# Reshaping a minibinder against shikimate kinase

The target was shikimate kinase from Paenibacillus.

Target sequence: MGTGKSTVGARLAEQLKLRFRDLDEEIASRMGRPIPDIFAERGEAYFRDQEGRILSLLLGEEISQIIATGGGAVLKEENRKRMKEQATVIHLTAEEATIVKRVRQDRSRPLLQGDVEERVRHLMTERRGLYDFAHLCVPTDSESVEQLCTRILSYIERN

Starting binder: RRSSSAWEIYEAFRRERREFFERLREALERFLRRGSGRRRRRRRRKIVIVFAFPDLLSLLLRQ

Co-folded model of the target and the binder:
């Protein structure tokens, strides 16, 4: 454990542990604003610029870490290149029907009616092919978290 | 006004993702601890990027 008062000691403790990061949470934290507010005030293009910059910062850290991203992080080719060059990229997939089913399980929420199916289909069509750069694609529709972890770990050990 | 908002739906999906994430973190942490000594040039550790479940954030926030 480090002894550098508050800040240095905290950083040393974090560096001795495996770091897990959610890119969306990092963006919100660094910008001091919830993501929906960022979209509403500055727009998607601005959000995607910040997403790319923060992703590059996380990838450049010299620690072992897992970075969870949303599906939109792959929209920029630059992001795809950086991820492939600097990390092992694992794409967790699900079929459209599975996604729709999960969303519809919150049927008490009127925003999820009808429009959601159409929007999910449109989004998946828009993004077709953008995940092909990943080193491993793991379907999640019928496997437990433990099974998924086993497949990921087996892949990492071989590569 | 008091109805569900995109933010509430986004947070529900983040909670589900967080649970999966924590289980994955625990499994990989055990792996990385046991895998010390593997060939590495810089930090001797691989950076693993895991994409979370389908990105409903974009679905809910893109209008």
């Amino acid at each position: 454990m480090g002894t550098g008062k508050s800040t240095v000691g905290a950083r040393l403790a974090e560096q001795l542990k495996l770091r897990f990061r959610d890119l969306d949470e990092e963006i919100a934290s660094r910008m001091g604003r919830p993501i929906p507010d960022i979209f509403a005030e500055r727009g998607e293009a601005y959000f995607r610029d910040q997403e790319g910059r923060i992703l590059s910062l996380l990838l450049g850290e010299e620690i072992s870490q897992i970075i969870a991203t949303g599906g939109g992080a792959v929209l920029k080719e630059e992001n795809r290149k950086r991820m492939k060059e600097q990390a092992t990229v694992i794409h967790l997939t699900a079929e459209e029907a599975t996604i729709v089913k999960r969303v519809r399980q919150d049927r008490s929420r009127p925003l999820l009616q009808g429009d959601v199916e159409e929007r999910v289909r449109h989004l998946m069509t828009e993004r077709r092919g953008l995940y092909d750069f990943a080193h491993l694609c793991v379907p999640t529709d019928s496997e437990s978290v433990e099974q998924l972890c086993t497949r990921i770990l087996s892949y990492i050990e071989r590569n | 006004r008091r109805s569900s908002s995109a933010w509430e739906i986004y947070e529900a999906f983040r909670r589900e993702r967080r649970e999966f994430f924590e289980r994955l973190r625990e499994a990989l942490e055990r792996f990385l601890r046991r895998g010390s000594g593997r060939r590495r040039r810089r930090r001797r550790r691989k950076i693993v990027i895991v994409f979370a479940f389908p990105d409903l954030l974009s679905l809910l926030l893109r209008q």

All structures and binding effects described here were computed, and none was measured.

## The first and third helices and the strand

Step 1 made A6I in the binder's first helix, and predicted affinity stayed about the same. Neither the starting design nor the mutant could be placed reliably on the target, so there were no contacts to compare. The start remained the working design.

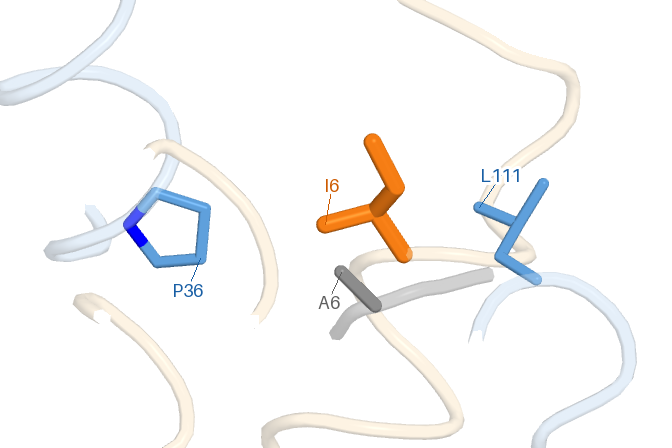
A6I near target P36 and L111, with the old side chain in gray, the new one in orange and target residues in blue. These views use one predicted model apiece and draw its polar contacts as dashes; the discussion ignores those that don't recur across predictions.

Step 2 tried W7F at the next position, with no appreciable effect on predicted binding. The smaller aromatic ring was modelled against target P36, but that contact brought no advantage, and W7 stayed.

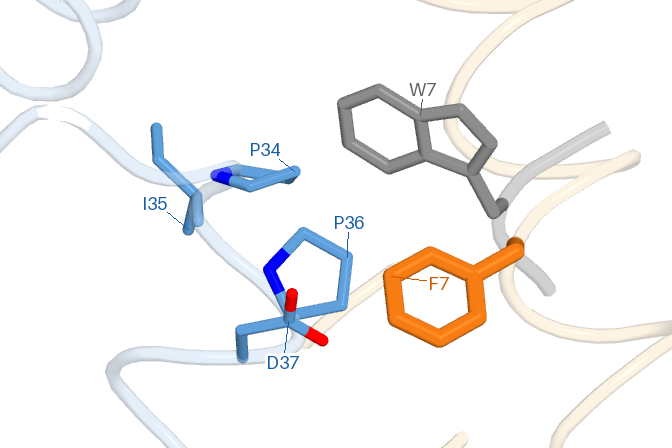
W7F with target P34, I35, P36 and D37.

Step 3 combined F21H in the first helix with L56I and L61R in the third, and came out level by the score. Two hydrophobic side chains had become polar and another had changed its branching, yet the binder still lacked a settled position. None of the mutations was kept.

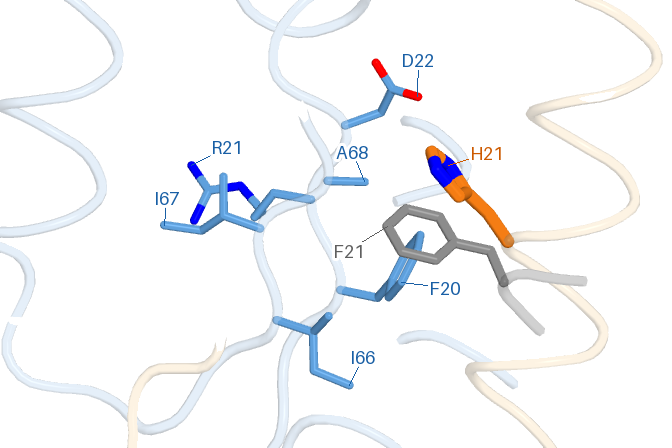
F21H beside target F20, I66 and A68.

Step 4 introduced F13G, R42V and L57Q, one in each helix, plus F51Q in the strand. Predicted affinity hardly moved. With the complex still uncertain, this said little about whether the replaced side chains would matter in a well-seated binder. The set was dropped.

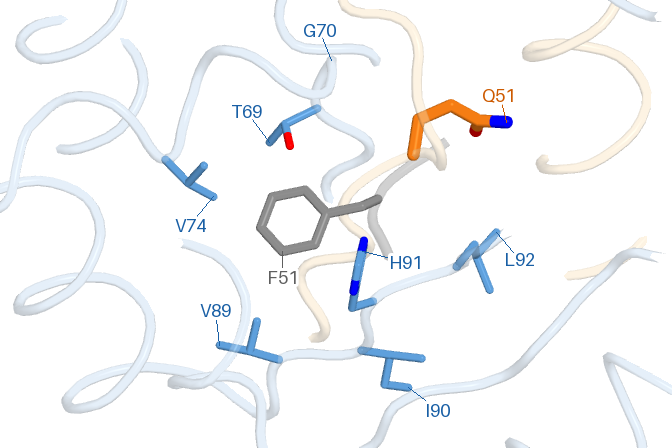
F51Q near target T69, V74, I90 and L92.

In step 5, L57I in the third helix was expected neither to help nor to hurt. Swapping leucine for its isomer left the binding mode unresolved, and the working design did not change.

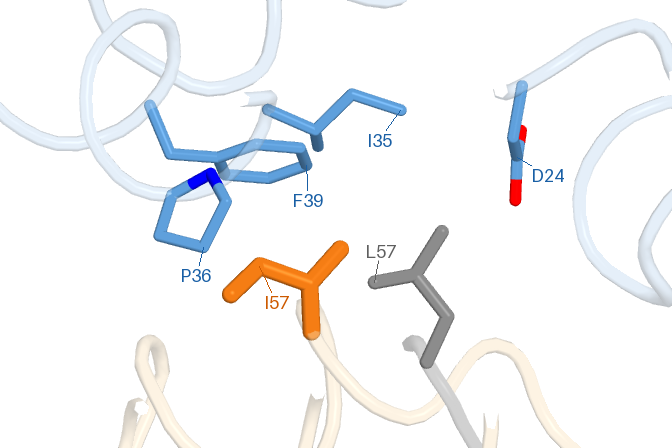
L57I with target D24, I35, P36 and F39.

Step 6 made F21M in the first helix, and predicted affinity was far higher. The binder now took up a defined position, with M21 resting on target F20, I66 and A68, a hydrophobic patch on the target's strands. Methionine is nonpolar and flexible, so it probably fitted where the rigid rings of phenylalanine and histidine had not. F21M entered the working design.

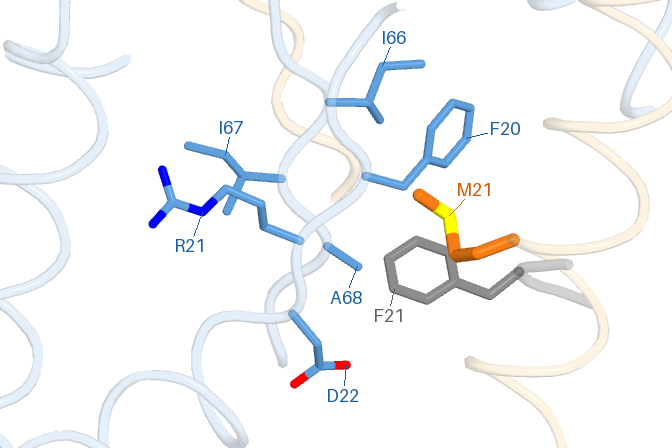
F21M among target F20, D22, I66 and A68.

## The strand and its surroundings

Step 7 paired R25Q and E29R in the first helix with R44G in the loop before the strand, leaving predicted binding essentially unchanged. Q25 lay against target F20 as the arginine had, and position 29 had no lasting partner in either form. G44 gave up a salt bridge to target E62 and packing with I63, but its backbone hydrogen-bonded to target E62 and S64. Gains and losses may have cancelled, and the mutations were set aside.

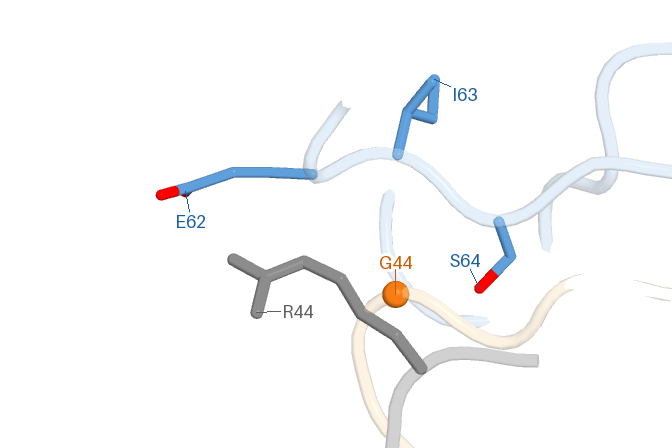
R44G beside target E62, I63 and S64.

Step 8 made R1M at the N-terminus and F51V and A52I in the strand. The result was about equal by the score. Position 1 stayed out of the interface, but the binder shifted: the backbone at position 51 bonded to target I67 and T69 instead of T69 and G71. A52 had offered only backbone pairing with target L92, whereas I52 also nestled among target V74, V89, H91, Y131 and F133. Binder F13, F20 and L24 lost contacts, perhaps offsetting that gain. The working design stayed as it was.

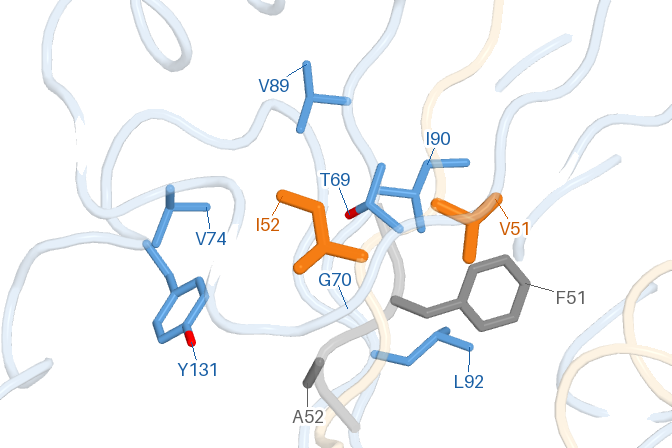
A52I and F51V near target T69, V74, V89 and Y131, with the old binder laid onto the new pose.

Step 9 tested Y10F in the first helix with V48Y and F51L in the strand, and predicted affinity was far lower. Removing the hydroxyl of Y10 cost a hydrogen bond to target D24. The strand also changed partners: backbone pairing at position 48 moved from target T88 and I90 to Q65 and I67, and at position 51 from target T69 and G71 to I90 and L92. Binder F13, R17 and F20 lost packing as well. Tyrosine may have been too bulky for the place V48 held against target M83, though no single mutation could be blamed. All were discarded.

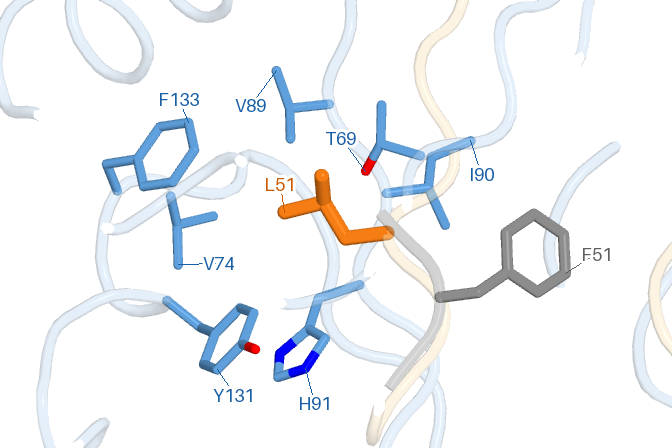
F51L near target V74, V89, H91 and F133, with the old binder superimposed on the new pose.

Step 10 applied F51V and A52I again, now with S58T in the third helix, and was predicted to improve binding. The strand shifted as in step 8, with V51 still touching target L92 and I52 filling the largely hydrophobic site around target V74 and Y131. S58 had only grazed the target, while T58 hydrogen-bonded to target R48 and R127 and leaned on L123.

The contrast with step 8 suggested that threonine, which adds a methyl group beside the hydroxyl, tipped the balance. However, S58T was never tested alone, and step 8 had also carried R1M. F51V, A52I and S58T joined the working design.

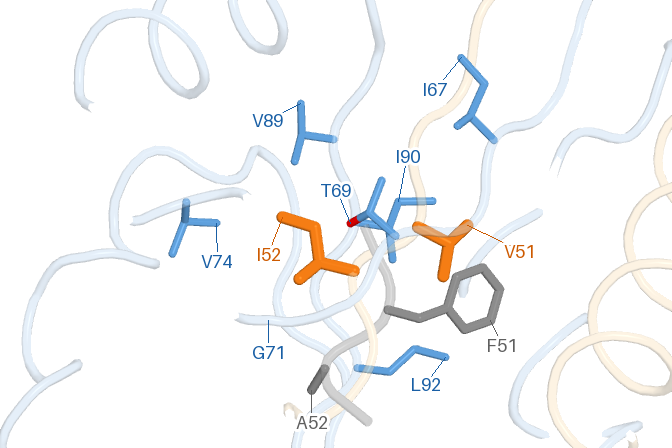
A52I and F51V with target I67, T69, V74 and L92, the old binder overlaid on the new pose.

## The helical faces

Step 11 made M21S and R23L in the first helix and R39E in the second, a combination expected to hurt. S21 still reached target F20 but no longer I66 or A68, consistent with a need for a longer, nonpolar side chain there. L23 lost the arginine's salt bridge to target E146 and only brushed V145. Position 39 had no steady partner in either model, so the first two mutations were the likelier causes. None was retained.

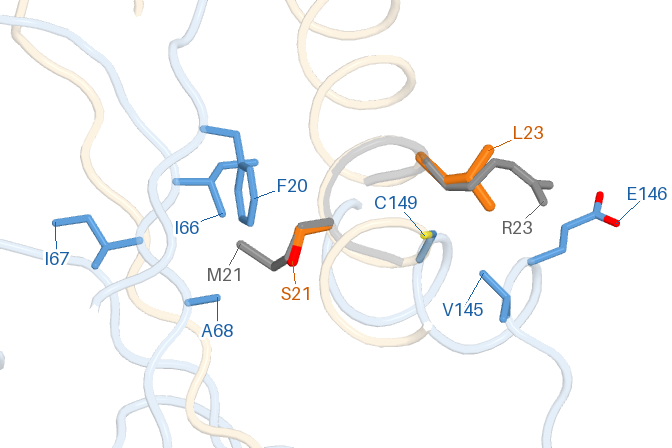
M21S and R23L with target F20, I66, A68, V145 and E146.

Step 12 brought together W7R in the first helix, F53W in the strand, and L57A and L61F in the third helix. This variant was superior by the score. R7 preserved the contact with target P36 and added a salt bridge to neighboring D37, which an aromatic side chain could not supply. W53 kept the same packing on target A68 and L92, and F61 the same partners, target P36 and F39. A57 largely withdrew from target I35 and F47.

The new charge pair and the larger side chains at 53 and 61 were plausible contributors, but their shares could not be separated. All four mutations were carried forward.

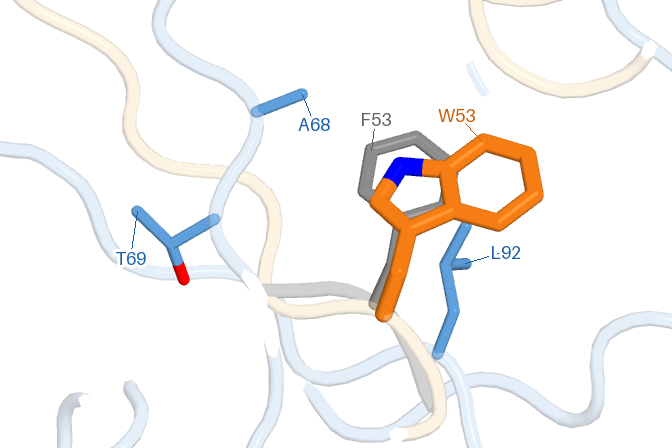
F53W against target A68, T69 and L92.

Step 13 put R2T, R25Q and E29R into the first helix, with little change in predicted affinity. T2 lost the arginine's contact with target L111. Q25 retained a hydrogen bond to the backbone of target L18 but packed less widely, and the hydrogen bond from position 29 moved to the backbone of target K17. Binder I9 picked up target L111, possibly compensating. The mutations were not adopted.

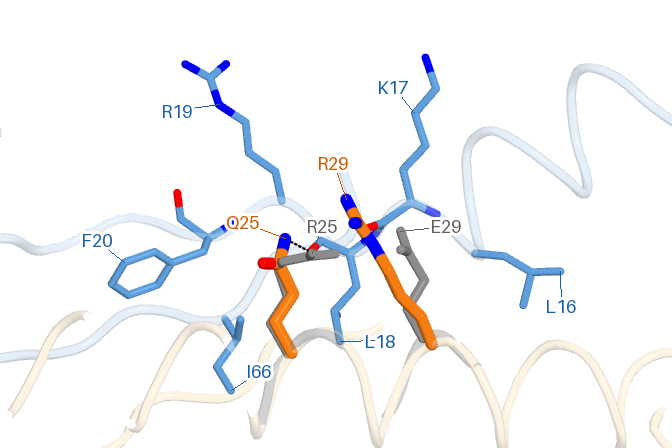
R25Q and E29R near target K17, L18, F20 and I66.

Step 14 combined R2T and R14L in the first helix with I49V in the strand, and roughly tied with the working design by the score. T2 again left target L111, L14 lost a salt bridge to target E25, and V49 no longer reached target I156. The strand's backbone bonds to target Q65 and I67 survived, which may explain why the losses were tolerated. The working design was unchanged.

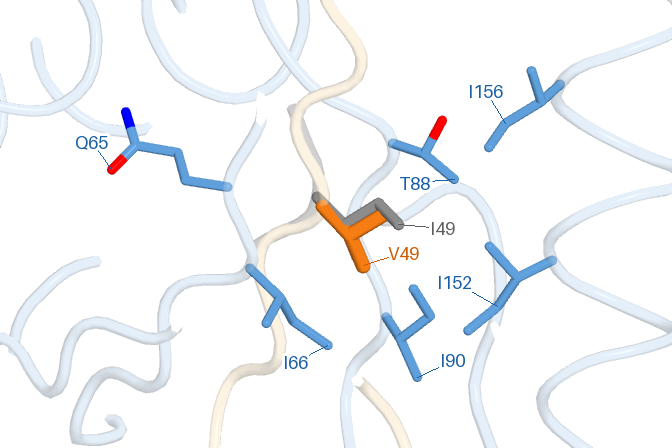
I49V with target Q65, I66, I152 and I156.

## The loops and adjoining residues

In step 15, S36K in the loop after the first helix made no real difference to predicted binding. Serine had no stable contact, and lysine merely skimmed target E157, apparently too loosely for the opposite charges to matter. S36 stayed.

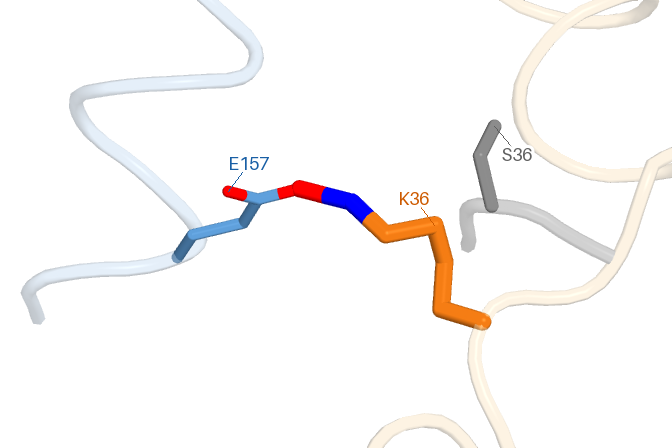
S36K near target E157.

Step 16 made F20Y in the first helix, P54R in the loop after the strand and L56K in the third helix. Together they were predicted to impair binding. P54 had rested on target A94 and T140; arginine hydrogen-bonded to T140 but brought its positive charge close to target R102. K56, also positive, lost the leucine's packing on that same arginine. Binder Y20 kept its contacts with target V145 and L148 and added L92, so repulsion near target R102 seemed the likelier explanation. The set was rejected.

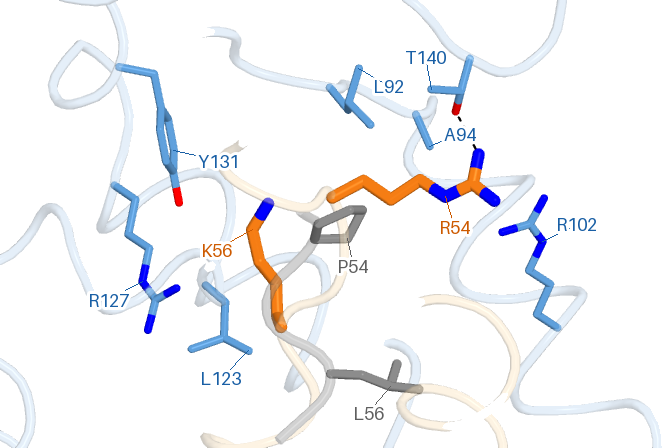
P54R and L56K with target A94, R102, L123 and T140.

## The interface as a whole

The best design came from step 12. It carried W7R, F21M, F51V, A52I, F53W, L57A, S58T and L61F, and had a confidently modelled interface and far higher predicted affinity than the start.

Final binder: RRSSSAREIYEAFRRERREFMERLREALERFLRRGSGRRRRRRRRKIVIVVIWPDLATLLFRQ

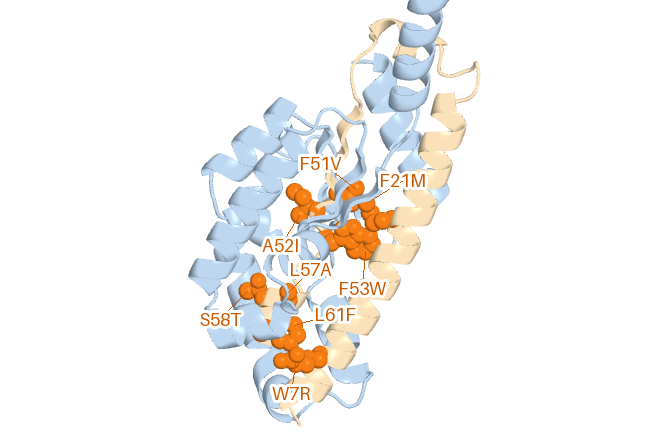
The whole final complex, with the target in pale blue, the binder in pale orange and side chains that differ from the start as orange spheres.

The predictions favored a binder strand, residues 47 to 53, whose backbone paired with target Q65 to G71 on one side and T88 to L92 on the other. Branched hydrophobic side chains suited binder positions 48 to 52, notably isoleucine at 52, with an aromatic residue at 53. The clearest single preference was for flexible, nonpolar methionine at binder position 21, facing target F20, I66 and A68. Binder F20, L24 and L28 extended that hydrophobic surface onto the target helix spanning V145 to L153.

Around this core, the favored design offered arginine at 7 to target D37, a tyrosine hydroxyl at 10 to target D24, D55 and T58 to target R48, and a hydrophobic residue at 61 to target P36 and F39. Those preferences rested on modelled contacts and grouped mutations, so they were less certain. With the same caution, the predictions argued against a small polar residue at binder position 21, losing the arginine at 23 or the hydroxyl at 10, a bulky ring at 48, and positive charge at 54 or 56 beside target R102.